# Mutating a nanobody against a Marispirochaeta cofactor biosynthesis protein

The target was a dinitrogenase iron-molybdenum cofactor biosynthesis domain-containing protein from Marispirochaeta, possibly just one domain of it. The binding site lay where a strand, a proline-rich loop and a helix came together.

Target sequence: MKYAIAADGSQMAGHFGHAPSFIVVDIRNGKTVSRQEFPSPPHAPGRIPAFVKELGAGCVVVGGIGGQAKALFSQQGIEQICGITGSIDDVIAALEAGTLEDGGDLCDHSHGH

Starting nanobody (VHH) sequence: QVQLVETGGGLVQPGGSLRLSCTASGFRYIVFFYTWYRQAPGKQRELVAVIWVKQWTKNYTDSVRGRFTISRDNTKNMVYLQMNSLKPEDTAVYYCNVGFYHSWGQGTQVTVSS

Co-folded model of the target and the binder:
Amino acid sequence: MKYAIAADGSQMAGHFGHAPSFIVVDIRNGKTVSRQEFPSPPHAPGRIPAFVKELGAGCVVVGGIGGQAKALFSQQGIEQICGITGSIDDVIAALEAGTLEDGGDLCDHSHGH
Amino acid sequence: QVQLVETGGGLVQPGGSLRLSCTASGFRYIVFFYTWYRQAPGKQRELVAVIWVKQWTKNYTDSVRGRFTISRDNTKNMVYLQMNSLKPEDTAVYYCNVGFYHSWGQGTQVTVSS
């Protein structure tokens, strides 16, 4: 499956809507078979969900995300794992191991960084 | 055929400047953005700069902001990376890319050393 990870350099971005880039990984049989960083598009309503669809991702991995954005991703057939913090490499390792879990209450706008 | 050709690399002293050029041809779709990446030995290829064609906006990774400038010649499908105030940590192979293209040119080596 391809994952689009909302990134700020080597770390998870605090909120997907302000992420400078998305790191796209294709994980097959617990291994990353491709990894590429793409620039986030200029701000516009609905632009990021459409961009992630163009990347071919089936799942987006983010820190903060609001309900309207989750609905837009779901309408595009894109799953969301939210409330995620830490280094991109650790997140990728957790995806490979199948151990990355949704942050639940950490997904909303409570990230105050 | 799709071709990405990077030129303009070389050996330069710290504080020096280089201008990289990219010719991107053979694409059968509309290009919305151009990118520069770099890869140092043993590291992931990292995004350095982007230019968005329609909006004419540019962005850079933090480590090069204020030192590097991406630009485009609209008439020639040429993309440039002006690199000023070069540091040893800028040593890498530099690659251009177009939109969502997943293959790479040979790149151009930039080496910054005394």

Residues are numbered sequentially along each chain, not by an antibody scheme. Structures and outcomes alike were computed, not measured, with each mutation's effect inferred from the modelled interface.

Initially, the nanobody's framework residues Tyr37 and Leu47 hydrogen-bonded to target Glu37 on the strand, while its three CDR loops reached across the site. Each trial was compared with the parent, the best design up to that point.

## Trial 1: p.Trp52Ile and p.Phe100His

Once p.Trp52Ile and p.Phe100His were introduced, the predicted interaction weakened greatly. Binder Trp52 (CDR2) had covered target Pro39 through Pro42 and Phe51, while binder Phe100 (CDR3) had rested against target Phe38, Phe51, Glu54 and Leu55. The variant could not be placed reliably. Isoleucine is smaller than tryptophan and histidine more polar than phenylalanine, so either could have cost nonpolar contact.

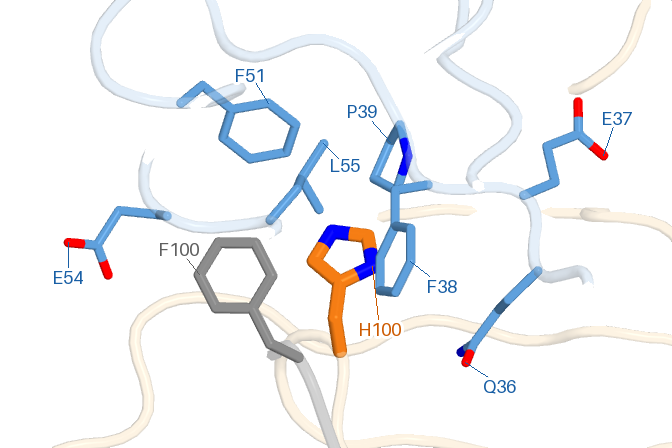
p.Phe100His overlaid on the parent's pose near target Phe38, Phe51, Glu54 and Leu55, with the old side chain gray, the new one orange and target residues blue. The close-ups each come from a single predicted structure, whose polar contacts are dashed; a bond that most other predictions lack is treated as absent in the text.

## Trial 2: p.Phe33Ser and p.Phe100Ile

The pair p.Phe33Ser and p.Phe100Ile appeared highly unfavorable to predicted binding. Binder Phe33 (CDR1) had touched target Pro39 and Phe51, sharing the latter with binder Phe100. No dependable pose emerged, perhaps because removing both rings left this hydrophobic patch poorly covered. The parent was kept.

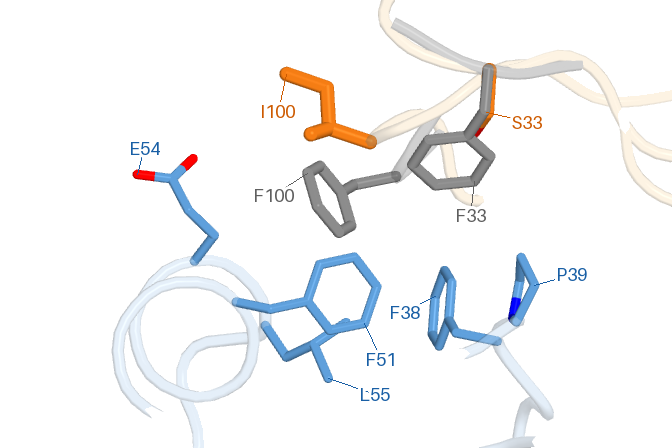
p.Phe33Ser and p.Phe100Ile overlaid on the parent's pose beside target Phe38, Pro39, Phe51 and Leu55.

## Trial 3: p.Phe33Leu and p.Phe100Tyr

What p.Phe33Leu and p.Phe100Tyr did was sharply reduce modelled binding. These gentler substitutions also left the pose uncertain. Leucine stayed hydrophobic but lacked the flat face that had met target Pro39 and Phe51, and tyrosine added a hydroxyl to a ring with mostly nonpolar neighbors. Either might have been responsible.

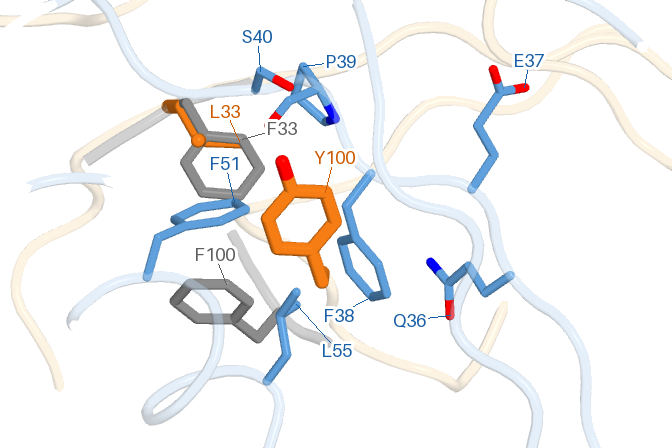
p.Phe33Leu and p.Phe100Tyr overlaid on the parent's pose near target Phe38, Pro39, Phe51 and Leu55.

## Trial 4: p.Val50Thr and p.Tyr101Phe

After p.Val50Thr and p.Tyr101Phe, predicted binding seemed essentially unchanged. Threonine, similar in shape to valine, preserved the contact between binder position 50 (CDR2) and target Pro39. At binder position 101 (CDR3), phenylalanine only grazed target Gln36, as tyrosine had, suggesting that the hydroxyl contributed little. The parent remained in place.

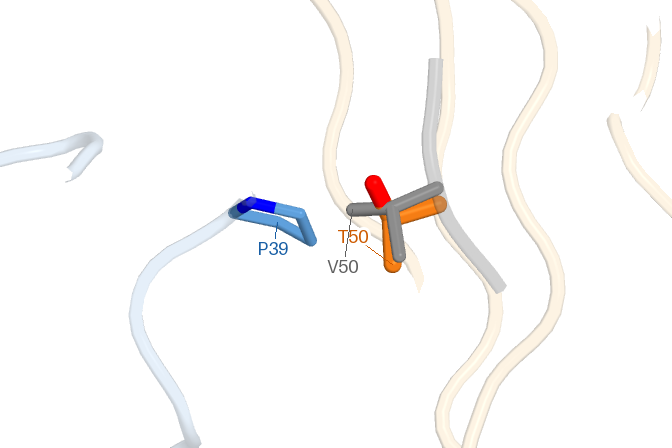
p.Val50Thr beside target Pro39.

## Trial 5: p.Gln55Tyr and p.Phe100Tyr

With p.Gln55Tyr and p.Phe100Tyr in place, the computed interaction became much weaker. Binder Gln55 (CDR2) had leaned on target Pro42. Aromatic rings often stack well on proline, but this variant had no trustworthy pose in which to check. Tyrosine at binder position 100 had now appeared in two poor pairs, which made it a suspect without clearing its partners.

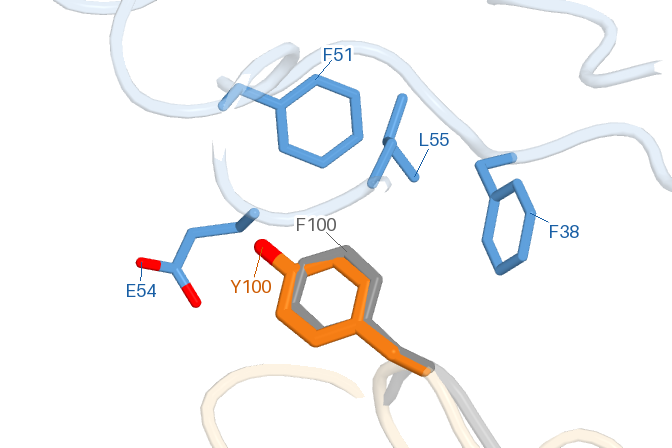
p.Phe100Tyr with target Phe38, Phe51, Glu54 and Leu55.

## Trial 6: p.Trp52His and p.Asn97Ser

In the parent, p.Trp52His and p.Asn97Ser looked strongly detrimental to predicted binding, and the pose became uncertain. Binder Asn97 (CDR3) had only brushed target Gln36, whereas binder Trp52 had spanned the proline-rich loop. Histidine's smaller, more polar ring was the likelier cause, although position 97 could have helped shape CDR3.

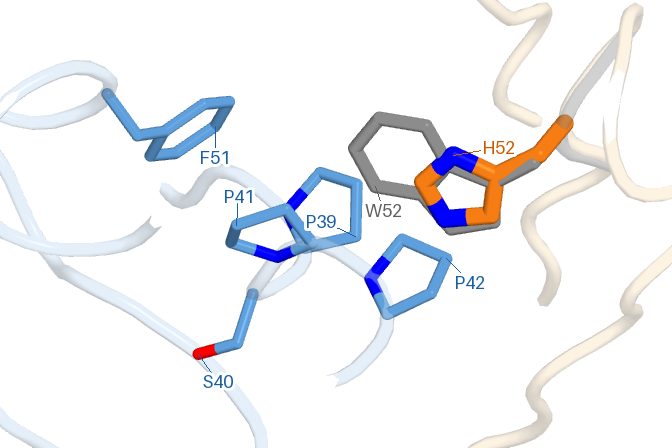
p.Trp52His overlaid on the parent's pose against target Pro39 through Pro42 and Phe51.

## Trial 7: p.Val50Glu and p.Tyr101Trp

The effect of p.Val50Glu and p.Tyr101Trp was a steep fall in modelled binding, with no reliable placement. Binder position 50 had accepted neutral threonine against target Pro39, but burying a charge there would probably be costly, since proline offers no compensating partner. The bulkier tryptophan at binder position 101, near target Gln36, may also have interfered.

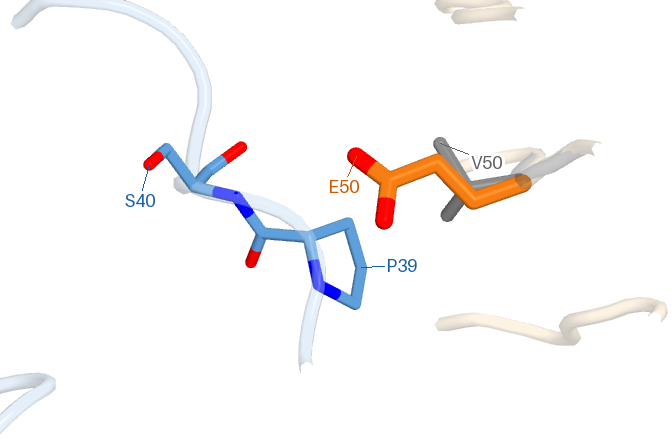
p.Val50Glu overlaid on the parent's pose beside target Pro39 and Ser40.

## Trial 8: p.Phe33Tyr and p.Gly99Arg

Following p.Phe33Tyr and p.Gly99Arg, expected binding was much reduced, and no convincing pose was found. Binder Gly99 (CDR3) had lain just within reach of target Phe38, where a long, charged arginine may not have fitted. Tyrosine at binder position 33 also added polarity to the ring that had met target Pro39 and Phe51.

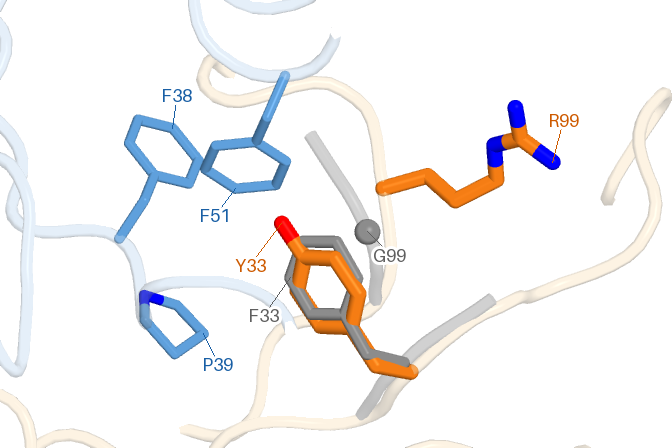
p.Phe33Tyr and p.Gly99Arg overlaid on the parent's pose near target Phe38, Pro39 and Phe51.

## Trial 9: p.Gly99His and p.Tyr101His

When p.Gly99His and p.Tyr101His were introduced, the predicted interaction deteriorated badly and the pose was unresolved. The original residues had scarcely reached target Phe38 and Gln36, respectively, so lost contacts explained little. Glycine permits backbone angles that other residues resist, and replacing it may have distorted CDR3 next to binder Phe100.

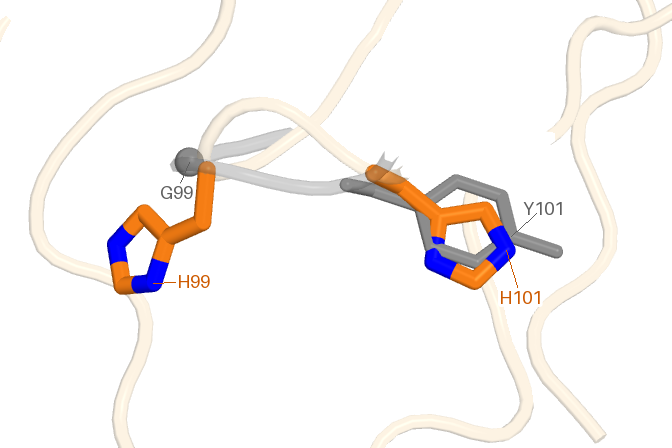
p.Gly99His and p.Tyr101His overlaid on the parent's pose, with no target residue close enough to draw.

## Trial 10: p.Phe33Ile and p.Tyr101Thr

Together, p.Phe33Ile and p.Tyr101Thr seemed very unfavorable to modelled binding. They replaced the binder ring on target Pro39 and Phe51, and the one skimming target Gln36, with smaller, beta-branched side chains. Without a credible pose, the loss could not be assigned to either. The starting design remained the parent.

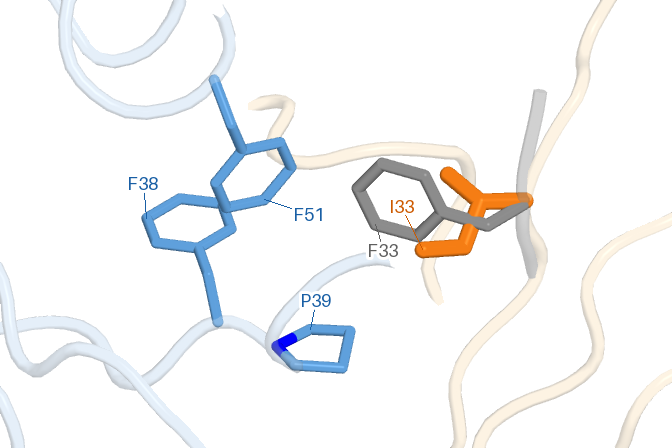
p.Phe33Ile overlaid on the parent's pose near target Phe38, Pro39 and Phe51.

## Trial 11: p.Gln55Glu and p.Tyr101Ser

What p.Gln55Glu and p.Tyr101Ser did was boost predicted binding. Binder Glu55 kept the contact with target Pro42 and added a salt bridge to target Arg47, which neutral glutamine could not form. Binder Ser101 made a backbone hydrogen bond to target Gln36, and binder His102 settled against target Phe38. Charge pairing and a closer fit of CDR3 may both have helped. This variant became the parent.

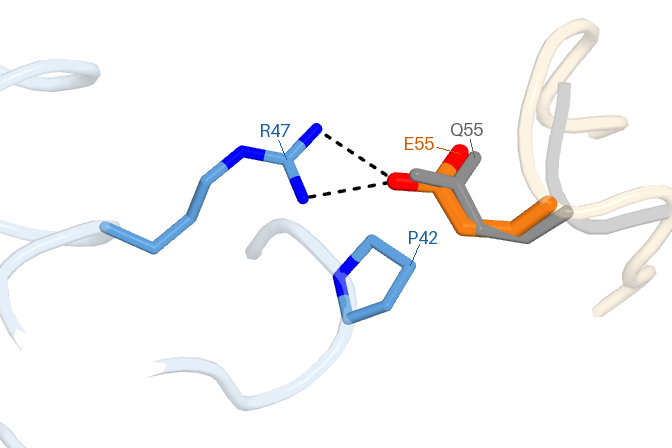
p.Gln55Glu with target Pro42 and Arg47.

## Trial 12: p.Gly99Ala and p.Ser101Thr

After p.Gly99Ala and p.Ser101Thr, computed binding appeared far poorer. Binder Ala99 remained at the fringe of target Phe38, but binder Thr101 lost the backbone hydrogen bond to target Gln36. The salt bridge from binder Glu55 to target Arg47 also vanished, as did the packing of binder His102 on target Phe38. Adding just a methyl group at each position had apparently shifted the wider interface.

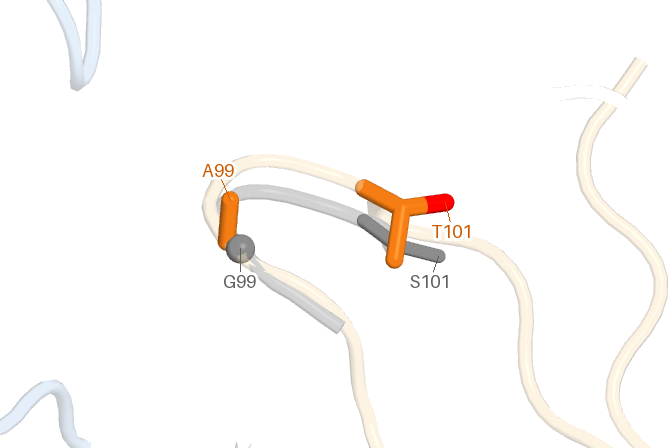
p.Gly99Ala and p.Ser101Thr, with no target residue near enough to show.

## Trial 13: p.Phe33Leu and p.Glu55Arg

Once p.Phe33Leu and p.Glu55Arg were made, the modelled interaction weakened severely, leaving no reliable pose. Reversing the charge at binder position 55 removed the partner of target Arg47 and plausibly introduced repulsion. Leucine at binder position 33, in place of the ring on target Pro39 and Phe51, may have added to the loss.

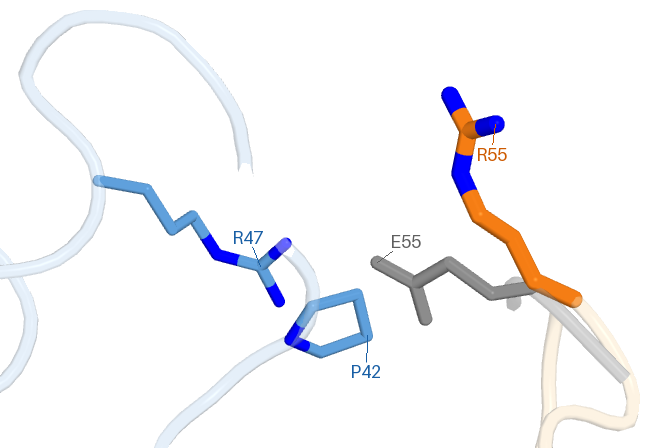
p.Glu55Arg overlaid on the parent's pose near target Pro42 and Arg47.

## Trial 14: p.Trp52Phe and p.His102Glu

Placed in the parent, p.Trp52Phe and p.His102Glu appeared markedly unfavorable to predicted binding. Binder Phe52 still touched target Pro39, Pro41 and Pro42 but no longer reached Ser40 or Phe51. Binder Glu102 (CDR3) traded histidine's hydrogen bond to target Gln36 and packing on Phe38 for a salt bridge with target Lys2. The new charge pair apparently could not offset those losses.

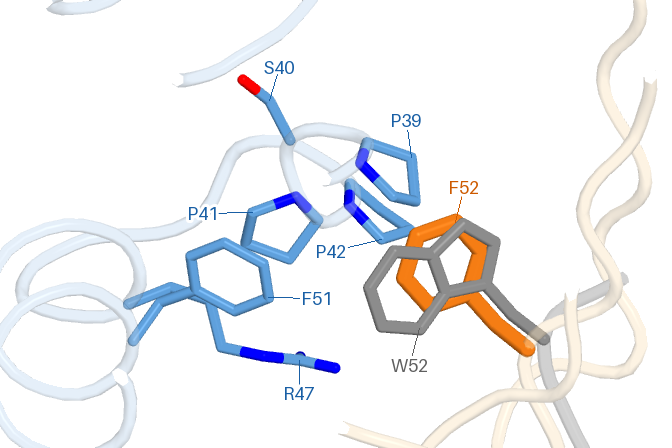
p.Trp52Phe with target Pro39 through Pro42, Arg47 and Phe51.

## Trial 15: p.Phe33Ile and p.Val50Ala

The effect of p.Phe33Ile and p.Val50Ala was to raise modelled binding, and this variant became the parent. Binder Ile33 lay on target Phe38 and Pro39 instead of Pro39 and Phe51, while binder Ala50 retained its contact with Pro39.

The surroundings rearranged. Binder Phe32 took up target Phe51, Glu54 and Leu55. Binder Phe100 now lay against target Lys2, Val24, Asp26, Ser34 and Gln36, while still touching Phe38 and Leu55. Binder Thr35, Tyr37 and Gln44 gave up packing on target Pro39, Glu37 and Arg35, respectively.

The smaller side chains may have allowed the nanobody to reseat itself. Since p.Phe33Ile had fared badly in trial 10, its effect probably depended on the accompanying residues.

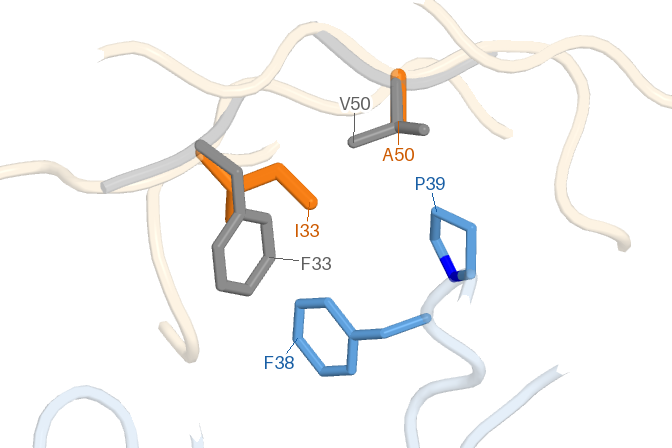
p.Phe33Ile and p.Val50Ala beside target Phe38 and Pro39, with the previous binder overlaid on the new pose.

## Trial 16: p.Gly99Pro and p.Phe100Tyr

With p.Gly99Pro and p.Phe100Tyr, expected binding was greatly diminished. Binder Pro99 pressed on target Phe38, which glycine had only skimmed. Binder Tyr100 hydrogen-bonded to the backbone of target Glu54 and kept Leu55, but left the strand residues that phenylalanine had covered.

Binder Val98 gained a backbone hydrogen bond to target Gln36 as binder Tyr37 lost its bond to that residue, and binder Glu55 stopped packing on target Arg47. Proline's rigidity, the added hydroxyl or both may have redirected CDR3.

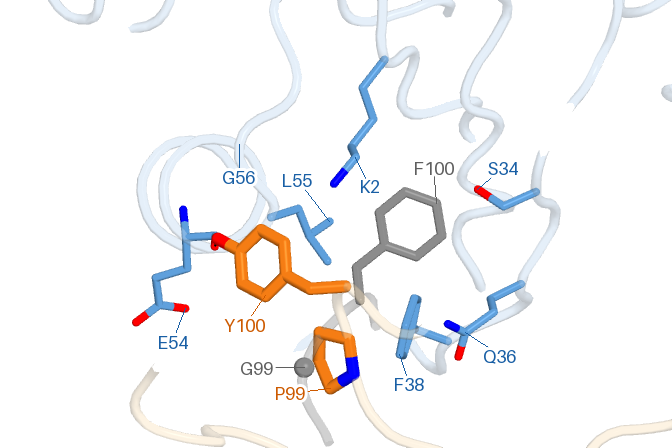
p.Gly99Pro and p.Phe100Tyr near target Gln36, Phe38, Glu54 and Leu55.

## Trial 17: p.Asn59Phe and p.Phe100Tyr

When p.Asn59Phe and p.Phe100Tyr were introduced, the predicted interaction fell off sharply. Binder Phe59 (CDR2) touched target Pro39, as asparagine had. Binder Tyr100 kept target Phe38 and Leu55 but lost Lys2, Val24, Asp26, Ser34 and Gln36. Binder Glu55 and His102 also lost packing on target Arg47 and Ser34, respectively. The repeated retreat from the strands suggested a poor fit for the hydroxyl, although that mutation was never tested alone.

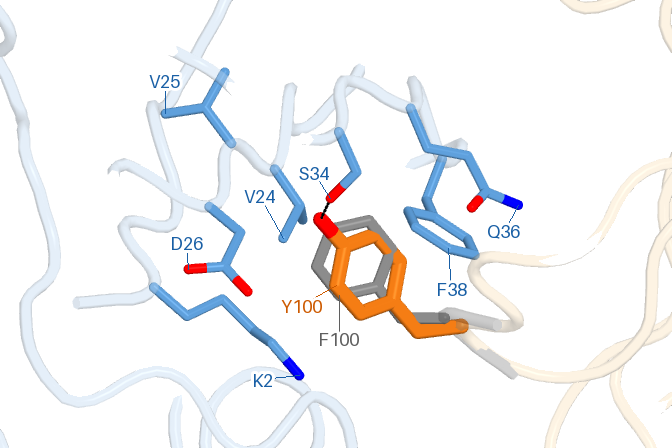
p.Phe100Tyr with target Lys2, Val24, Asp26, Ser34, Gln36 and Phe38.

## The resulting design

The best design came from trial 15 and carried p.Phe33Ile, p.Val50Ala, p.Gln55Glu and p.Tyr101Ser. Its interface was modelled with confidence, and its predicted binding was far better than that of the starting nanobody.

Final sequence: QVQLVETGGGLVQPGGSLRLSCTASGFRYIVFIYTWYRQAPGKQRELVAAIWVKEWTKNYTDSVRGRFTISRDNTKNMVYLQMNSLKPEDTAVYYCNVGFSHSWGQGTQVTVSS

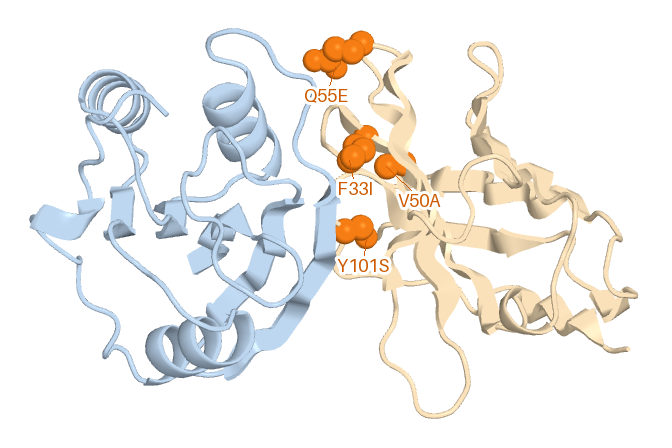
The whole final complex, with the target pale blue, the binder pale orange and the side chains that differ from the start shown as orange spheres.

## What this target wants from a binder

Because mutations came in pairs, the preferences at individual positions are inferences. The predictions favored a hydrophobic center, with binder Trp52 spanning target Pro39 through Pro42 and Phe51, and binder Phe100 covering target Phe38, Leu55 and the adjoining strands. Binder Phe32 covered the helix, while compact Ile33 and Ala50 together suited the surface around target Pro39.

Around that center, they favored an acidic residue at binder position 55, facing target Arg47, with flexible Gly99 and small Ser101 in CDR3. Hydrogen bonds completed the modelled interface, from binder Tyr37 to target Gln36 and the Glu37 backbone, and from binder His102 to target Asp26.

The predictions disfavored every variant that replaced binder Trp52, Gly99 or Phe100, even conservatively. They also argued against glutamate at binder position 50, arginine at 55 and threonine at 101, and against giving up established packing for a single new salt bridge or hydrogen bond.